Design review of a nanobody against a cyclic diguanosine monophosphate-binding protein

The site on this cyclic diguanosine monophosphate-binding protein from Gammaproteobacteria posed a problem of mixed chemistry. Phenylalanine, valine and leucine side chains lay among charged residues and exposed backbone, so a binder had to cover nonpolar surface while finding partners for the polar groups that it cut off from water. All structures and binding outcomes described here were computed, and none came from an experiment.

The target sequence was: MSDERRRFTRVPFDAETVLQQDALDISVQLVDISLRGLLVLRPAEWERANPNEPFLAIIDLSEGNRIRMEASLVHAEEGLVGFRCDHIDLDSISHLRRLVELNLGDEASLERELGTLLEPPEEA

The starting nanobody (VHH) was: QLQLVESGGGLVQAGGSMRLSCAASRNIANFLVGWHRQAPGKQRELVAKIVRSYIGYADSVKGRFTISRDNTKNTVYLQMNSLKVEDTAVYYCAAYEGGGRPDYWGQGTQVTVSS

Here is the predicted structure of the unmutated complex.
């Protein structure tokens, strides 16, 4: 138990999460995160955002460590908003890799997901 | 307005189990509902959350606590097993309407775990 916990960065499941777009800075409740993107509770300020422009998602892990993810809206249904990860920097991918290992439990799946995150998505 | 009323708290011995209920005054199927707790002298912390099929737990309760929801009763539950003295706290139900902070809070229910 203690060894497993020591090998992974502790990421609070309630990590402070912000969506940024131009001058907008929107505090959101993180619902889920993976190598493919993130899901948040639809914020009250959602109408102020431009859904056709990219967002910067910042997940505050603690002690100045953050995941910074460029994200595009995939869908917005009542109550929830889902984003695809378009780009993520190397420092952020290190942190996200540890978080995803806790969710996936399988290194092979992690390697495939990391490959997707590090390359620009192929749009239809 | 949404009103939340917690129940089910009380005194329990370490290693025991307890189930908390959070009854909502109206349909909460699309709300994110969280259980928070505040131990004496500590900051309030989120320990479990649920929205639709998505569920999350704090590391300190993972494997011991189970959150669930019955939409026909507008009620969210927290099943607490293998209780430890450090689980002693006031437990609060909270609902999130659209921000990073809860919009509605219940009054809280005391859980005391004795050794």
């Amino acid at each position: 138990m203690s060894d497993e916990r020591r090998r992974f960065t502790r990421v609070p499941f309630d990590a402070e999460t912000v969506l940024q777009q131009d001058a907008l800075d929107i505090s959101v409740q993180l619902v889920d995160i993976s190598l493919r993107g993130l899901l948040v509770l639809r914020p009250a300020e959602w109408e102020r955002a431009n859904p056709n422009e990219p967002f910067l998602a910042i997940i505050d892990l603690s002690e100045g460590n953050r995941i910074r993810m460029e994200a595009s809206l995939v869908h917005a249904e009542e109550g929830l908003v889902g984003f695809r990860c378009d780009h993520i920097d190397l420092d952020s991918i290190s942190h996200l890799r540890r978080l995803v290992e806790l969710n996936l439990g399988d290194e092979a799946s992690l390697e495939r997901e990391l490959g997707t995150l590090l390359e620009p998505p192929e749009e239809a | 307005q949404l009103q939340l009323v917690e129940s089910g708290g009380g005194l329990v011995q370490a290693g025991g189990s307890m189930r908390l209920s959070c009854a909502a005054s109206r349909n909460i199927a699309n709300f994110l509902v969280g259980w928070h707790r505040q131990a004496p002298g500590k900051q309030r912390e989120l320990v479990a959350k649920i929205v639709r099929s998505y569920i999350g737990y704090a590391d300190s309760v993972k494997g011991r606590f189970t959150i669930s929801r019955d939409n026909t009763k507008n009620t969210v539950y927290l099943q607490m097993n293998s209780l430890k003295v450090e689980d002693t706290a006031v437990y609060y139900c909270a609902a999130y309407e659209g921000g990073g902070r809860p919009d509605y809070w219940g009054q809280g229910t005391q859980v005391t775990v004795s050794s």

Residues were numbered sequentially along each chain, without an antibody numbering scheme. At the start, the binder's L32 in CDR1, V51 and Y54 in CDR2, and Y96 in CDR3 together covered a patch that included the target's V31, L39, L41 and L80. The binder's L46, K49 and A58 lay against target F13.

The first mutant carried Y96M in CDR3 and was predicted to bind worse than the starting design. The tyrosine had rested against the target's Q29 and L41, whereas the methionine version could not be placed reliably. A flexible chain may have filled that space less well than the ring, though no new contacts were available to confirm it.

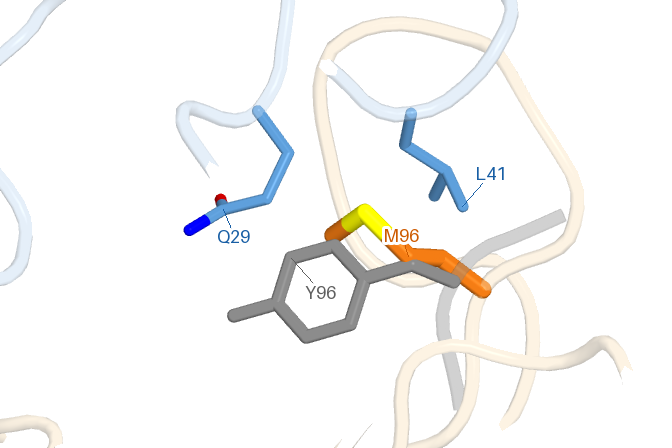
Y96M near target Q29 and L41, with the mutant laid onto the earlier pose, the old side chain in gray, the new one in orange and target residues in blue. The close-ups each come from a single predicted structure, whose polar contacts are dashed; the discussion ignores those that don't recur across predictions.

With Y54R in CDR2, computed binding went down. The tyrosine had covered the target's V31, D32 and L39, and no dependable pose emerged with arginine. Although arginine could in principle pair with the aspartate, its charge was probably a poor match for the two nonpolar neighbors.

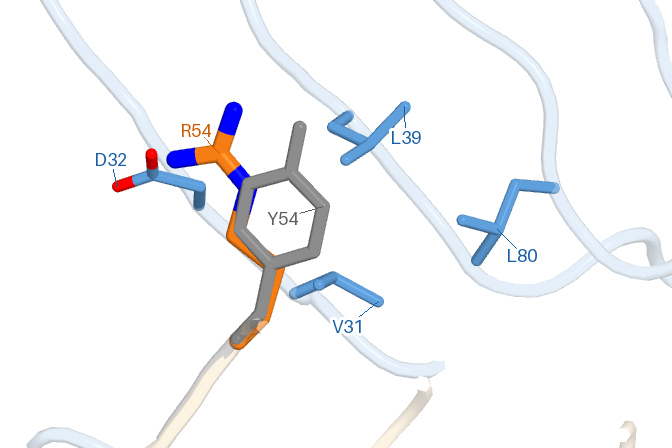
Y54R laid onto the earlier pose, with target V31, D32, L39 and L80.

The next mutant combined K49V in CDR2 with Y96N and G98Y in CDR3, and it was far inferior by the score. Binder K49 had touched target F13 and hydrogen-bonded to the backbone of F13 and L30. Binder Y96 had met target Q29 and L41, and G98 had shared a backbone hydrogen bond with target A44. The mutant had no trustworthy placement, and the loss could not be assigned to any one replacement. The starting design remained the running best.

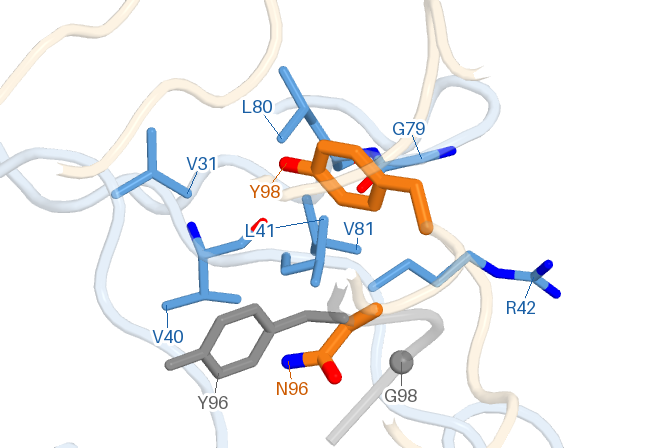
G98Y and Y96N laid onto the earlier pose, among target residues including V31, L41, R42 and L80.

Together, R52Q in CDR2 and G98A and D103Q in CDR3 improved predicted binding. Binder residue 52 traded a salt bridge with target E77 for a hydrogen bond to the backbone of E78, while staying against L80. Binder residue 98 lost its backbone bond to target A44 and, as alanine, met L41 and G79. Residue 103 had no steady target contact before or after.

The pose also shifted, bringing binder Y54 against target L80 and giving binder G99 a backbone hydrogen bond with target R42. Added nonpolar contact may have contributed, but this mutant did not separate the three replacements. All were carried forward in the new running best.

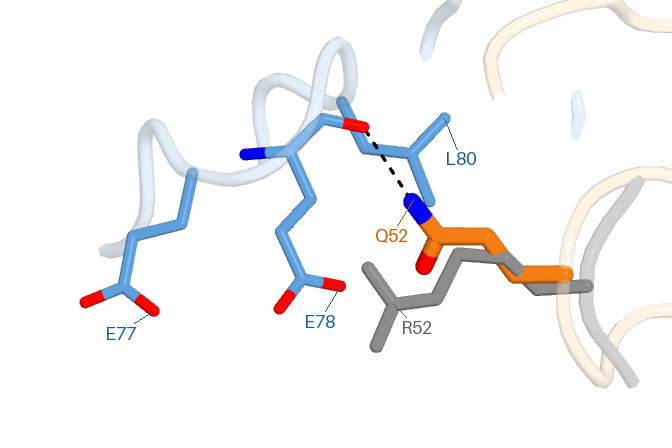
R52Q with target E77, E78 and L80.

R101S in CDR3 left predicted binding essentially unchanged. The arginine had touched target A44 and formed a salt bridge with E45, while serine made no lasting contact. An exposed ion pair often gains little over the same charges in water, which may explain why this one was dispensable. The running best kept R101.

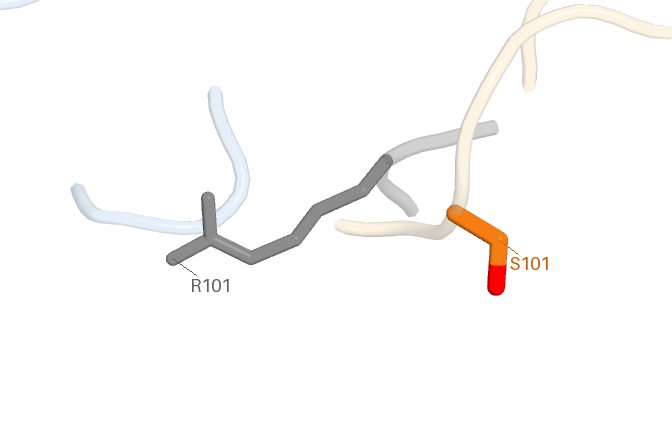
R101S with the old binder laid onto the new pose and no target residue close enough to draw.

Computed binding went up with G99S in CDR3. The glycine's backbone bond to target R42 disappeared, and serine only grazed S27, V28 and Q29, but the binder settled into a different pose. Its L32 gained contact with target Q29 and V31, and its K49 formed a salt bridge with target D32. In exchange, K49 lost its bond to the backbone of target L30, and binder Q52 drew away from target E78 and L80.

Serine permits fewer backbone conformations than glycine, so the benefit plausibly came from a change in the loop and the resulting fit elsewhere. This mutant became the running best.

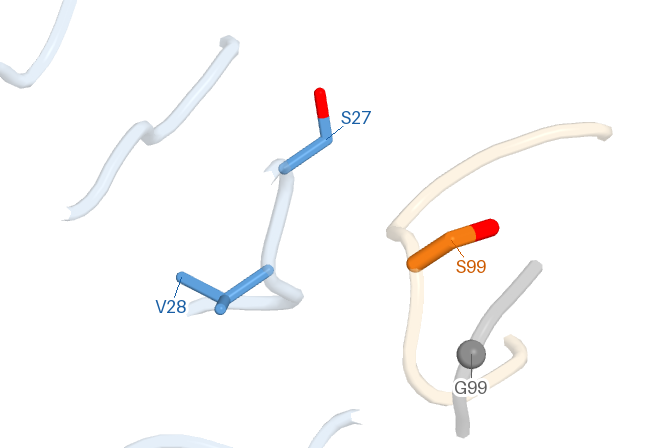
G99S near target S27 and V28, with the old binder laid onto the new pose.

A mutant with L32V in CDR1, K49T in CDR2 and S99A in CDR3 was predicted to bind far worse. Binder L32 had reached target F13, Q29, V31 and L41. Binder K49 had touched target F13, bonded to the backbone of V31 and paired with D32, while binder S99 had made only light contact. No reliable pose remained. The shorter side chains at 32 and 49 may have fallen short of their partners, but their effects were not isolated.

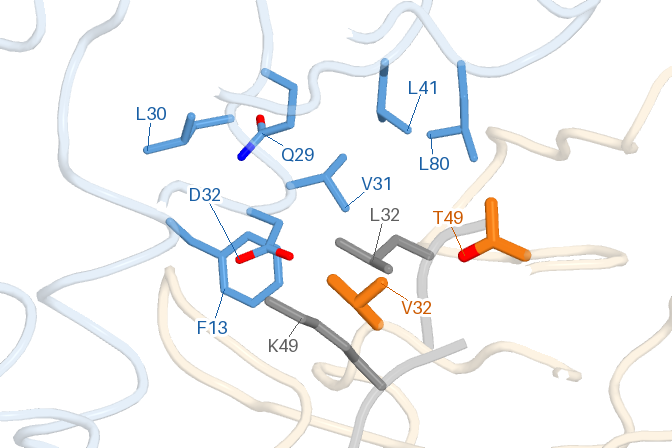
L32V and K49T among target residues including F13, Q29, V31, D32 and L41.

E97D in CDR3 sharply reduced predicted binding. The glutamate had only brushed target Q29 and L41, yet shortening it by one methylene, with the charge intact, left the binder without a convincing placement. Those light contacts did not explain so large a loss.

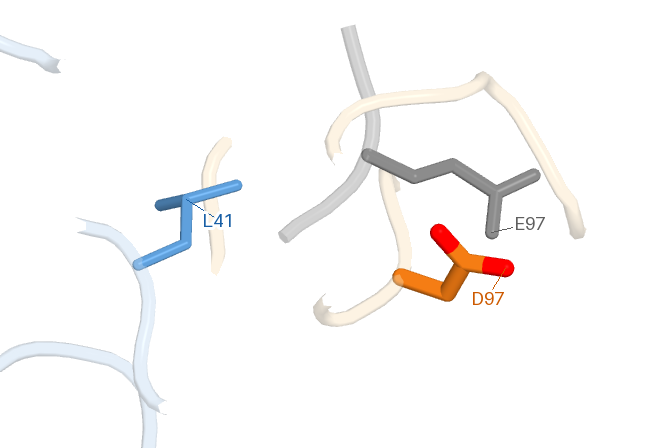
E97D beside target L41.

The Q103L mutant, altered near the end of CDR3, was far inferior by the score. In the current pose, the glutamine lay against target D14 and hydrogen-bonded both to that residue and to the backbone of F13. Leucine made no steady contact. It was similar in size but had no amide, which suggested that the hydrogen bonds mattered here.

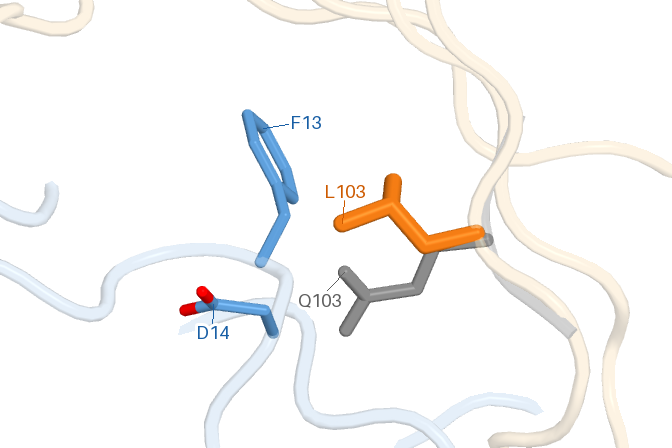
Q103L with target F13 and D14.

With E97Q, computed binding went down steeply. Glutamine kept the length of the binder's glutamate and removed its charge, and the faint contact with target Q29 and L41 gave way to an uncertain pose. Taken with E97D, this suggested that neither charge nor length alone was enough.

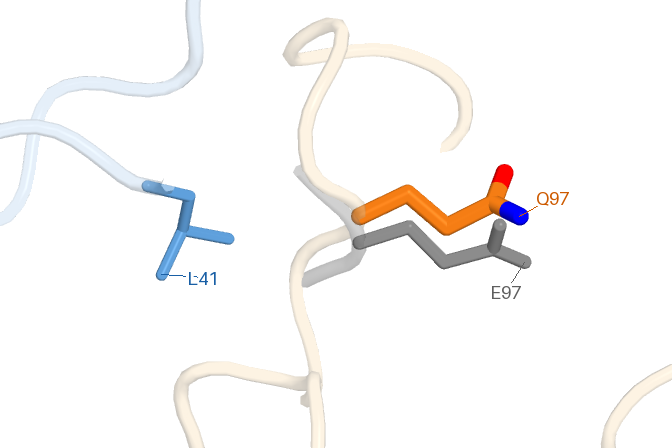
E97Q beside target L41.

E97G, which removed that side chain altogether, was also predicted to bind far worse. Again the binder could not be placed with confidence. The glutamate may have supported the shape of CDR3 from within the nanobody, an inference that fitted all three replacements but could not be established from its slight target contacts.

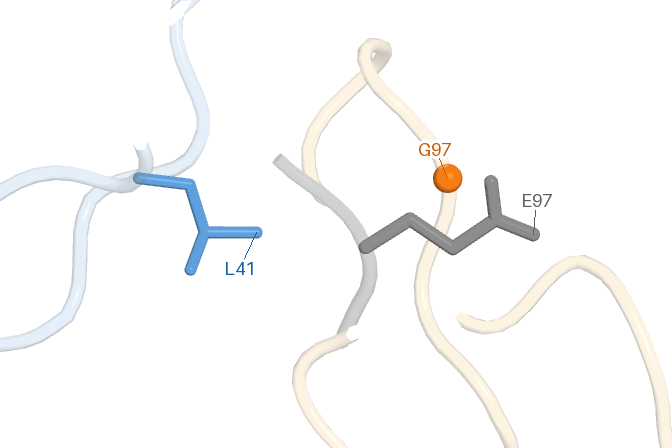
E97G beside target L41.

L32Y in CDR1 was expected to hurt binding greatly. The leucine had sat among target F13, Q29, V31 and L41, and the tyrosine version found no settled pose. A larger, rigid ring with a polar hydroxyl probably fitted this mostly nonpolar space poorly.

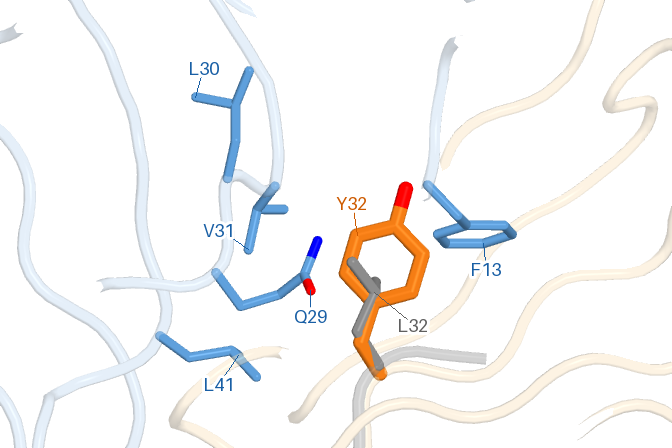
L32Y with target F13, Q29, L30, V31 and L41.

Combining Q52S in CDR2 with Y96F and G100S in CDR3 reduced predicted binding. Binder residue 52 stayed marginal, skimming target L80 where it had skimmed both G79 and L80. The ring at 96 kept target Q29 but exchanged F13 for D14, and S100 rested on target Q29 where glycine had grazed V28 and Q29. Moving a nonpolar ring from a phenylalanine to an aspartate could have been costly, although the other replacements may have shared the responsibility.

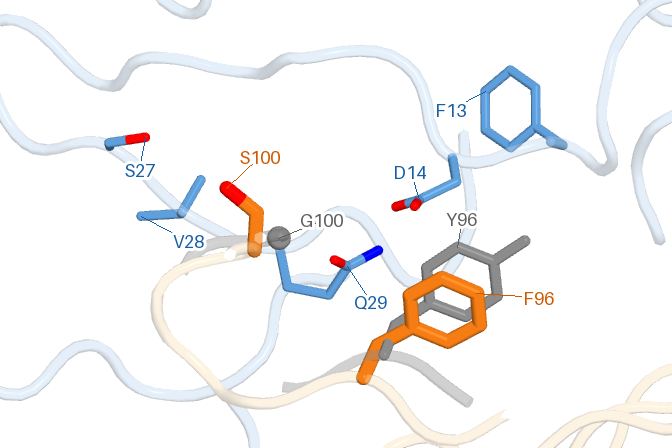
Y96F and G100S with target F13, D14, S27, V28 and Q29.

G100H in CDR3 made predicted binding much worse. Histidine lay against target S27 and V28, making firmer contact than glycine had, but the pose shifted. Binder L46 gained target D14, and binder K49 bonded to the backbone of target F13 and L30. Meanwhile K49 lost its salt bridge to target D32, and binder L32 lost target F13 and V31. The added contacts apparently did not repay those lost at the center.

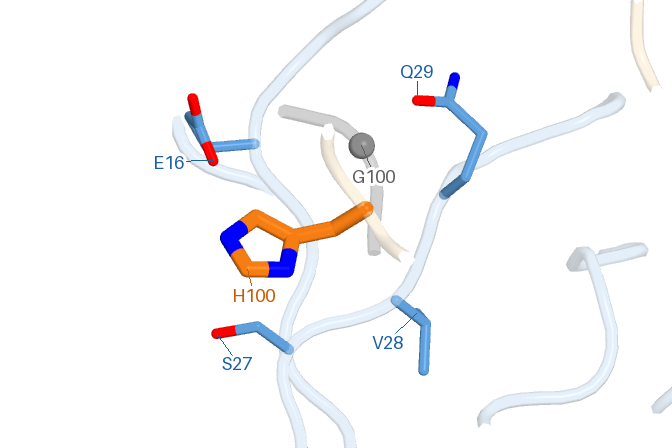
G100H with target E16, S27, V28 and Q29.

The S99P mutant was far inferior to the running best by the score. Proline pressed more closely on target S27, V28 and Q29 than serine had, but neighboring binder A98 lost its backbone hydrogen bond with target Q29. Binder L32 also lost target Q29, and binder V51 lost target L41. The proline ring may have held CDR3 in a shape unsuited to that backbone pairing.

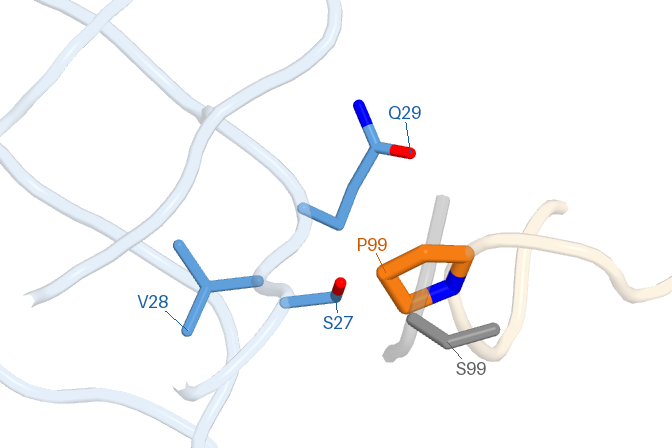
S99P with target S27, V28 and Q29.

Q103D restored the starting residue at that position, and computed binding went down by a large margin. The glutamine had bonded to target D14 and the backbone of F13, whereas aspartate gave no reliable pose. It could not ordinarily donate a side-chain hydrogen bond and would have brought negative charge close to D14. Together with Q103L, this supported a role for the amide in the current pose.

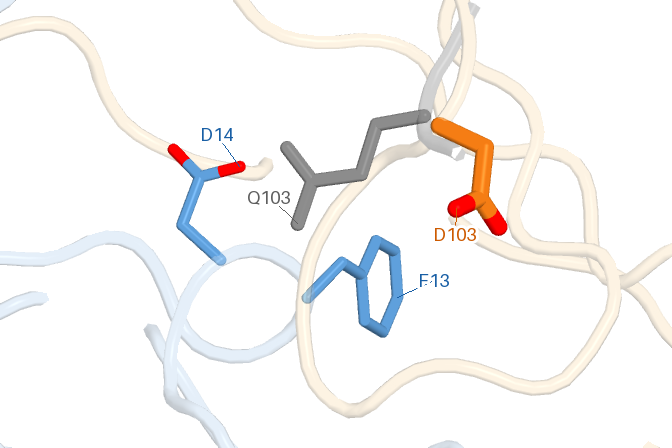
Q103D laid onto the earlier pose, with target F13 and D14.

K49N in CDR2 was predicted to bind worse. The lysine had engaged target F13, the backbone of V31 and the charge of D32, while asparagine touched L104 instead. Binder S53 gained a hydrogen bond to target E113 and binder Y96 met target D14, but binder L32 lost target F13 and binder Y54 lost its hold on target L110. A short, neutral side chain seemed unable to replace the reach and charge of lysine.

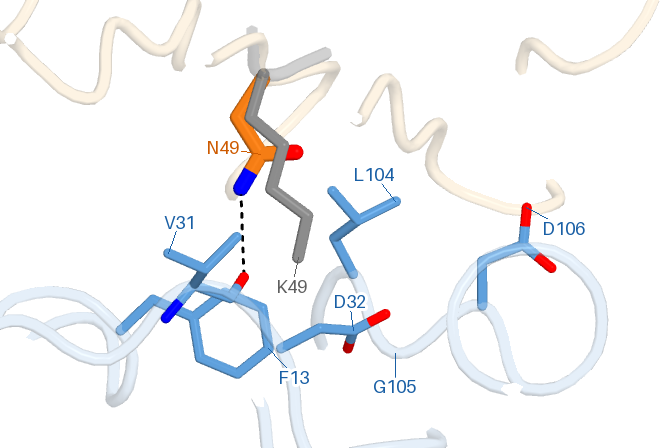
K49N with target F13, V31, D32, L104, G105 and D106.

Y96V in CDR3 was predicted to bind better. Valine kept the tyrosine's contacts with target F13 and Q29, while binder A94 and Q103 closed in on F13 and binder A98 met target L41. Binder K49 gave up its contact with F13, and Q103 lost its hydrogen bond to target D14.

A compact, branched side chain may have let its neighbors approach more closely. That would fit the loss with the longer methionine, although Y96M was tested in an earlier pose. Y96V was carried into the running best.

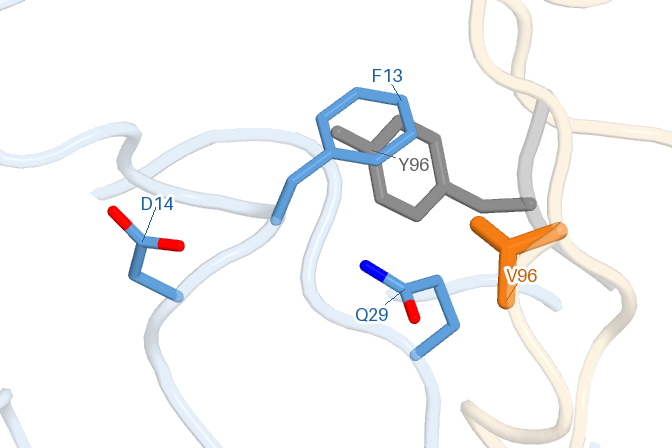
Y96V with target F13, D14 and Q29.

L32T in CDR1 greatly reduced predicted binding. The leucine had bridged target F13, Q29 and V31, and with threonine no dependable placement was found. Threonine was shorter and more polar, so this result, like those for tyrosine and the valine-containing mutant, pointed to a need for both the shape and the nonpolar character of leucine.

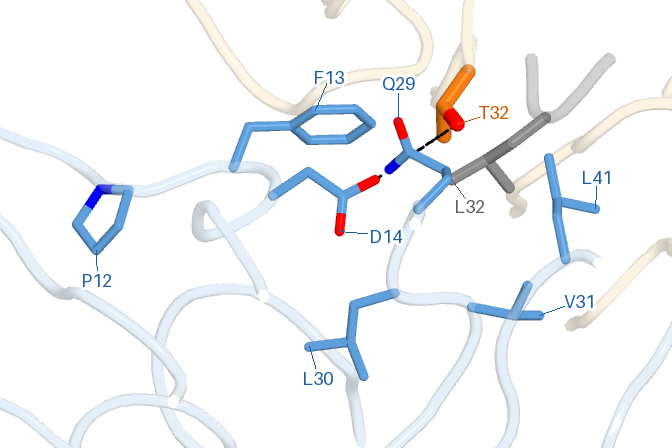
L32T among target residues including F13, Q29, V31 and L41.

The best design overall was the Y96V mutant, which also carried R52Q, G98A, G99S and D103Q. It was predicted to bind far better than the starting nanobody, with moderate confidence in the modelled interface.

Its sequence was: QLQLVESGGGLVQAGGSMRLSCAASRNIANFLVGWHRQAPGKQRELVAKIVQSYIGYADSVKGRFTISRDNTKNTVYLQMNSLKVEDTAVYYCAAVEASGRPQYWGQGTQVTVSS

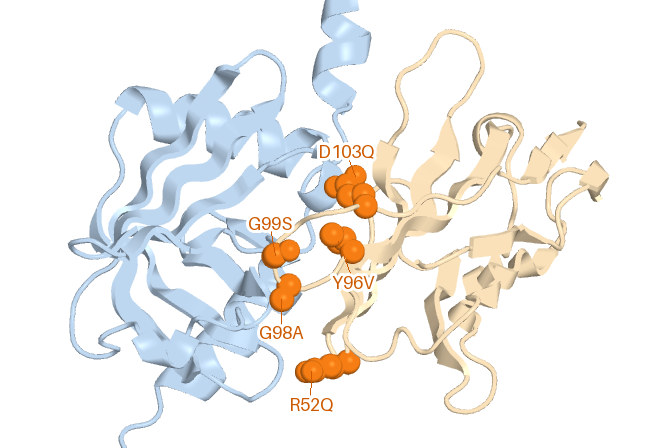
The whole final complex, with the target in pale blue, the binder in pale orange and the side chains that differ from the start as orange spheres.

The predictions favored a binder that covered the target's F13, Q29, V31 and L41 with closely fitting aliphatic side chains. Leucine at binder position 32 and valine at 96 were preferred, supported by L46, V51, A94 and A98. Binder Y54 supplied an aromatic surface spanning target V31, L39 and the helix around L110, with hydrogen bonds to D32 and the L110 backbone. The binder's framework residues H36, Q43, R44 and K62 extended the interface to target R5, R10 and D106, though none was tested by replacement.

Around that nonpolar center, the predictions favored a long cation at binder position 49 for target D32, a glutamine at 103 for the backbone of target F13, and a CDR3 shape that paired the backbone of A98 with target Q29. That loop did best with E97, S99 and G100, despite their sparse contacts. The changes to avoid were a different size or added polarity at 32, shortening at 49, arginine at 54, loss of the glutamate at 97, and leucine or aspartate at 103. Proline at 99 and histidine at 100 were also disfavored, each adding local contact while more central contacts were lost.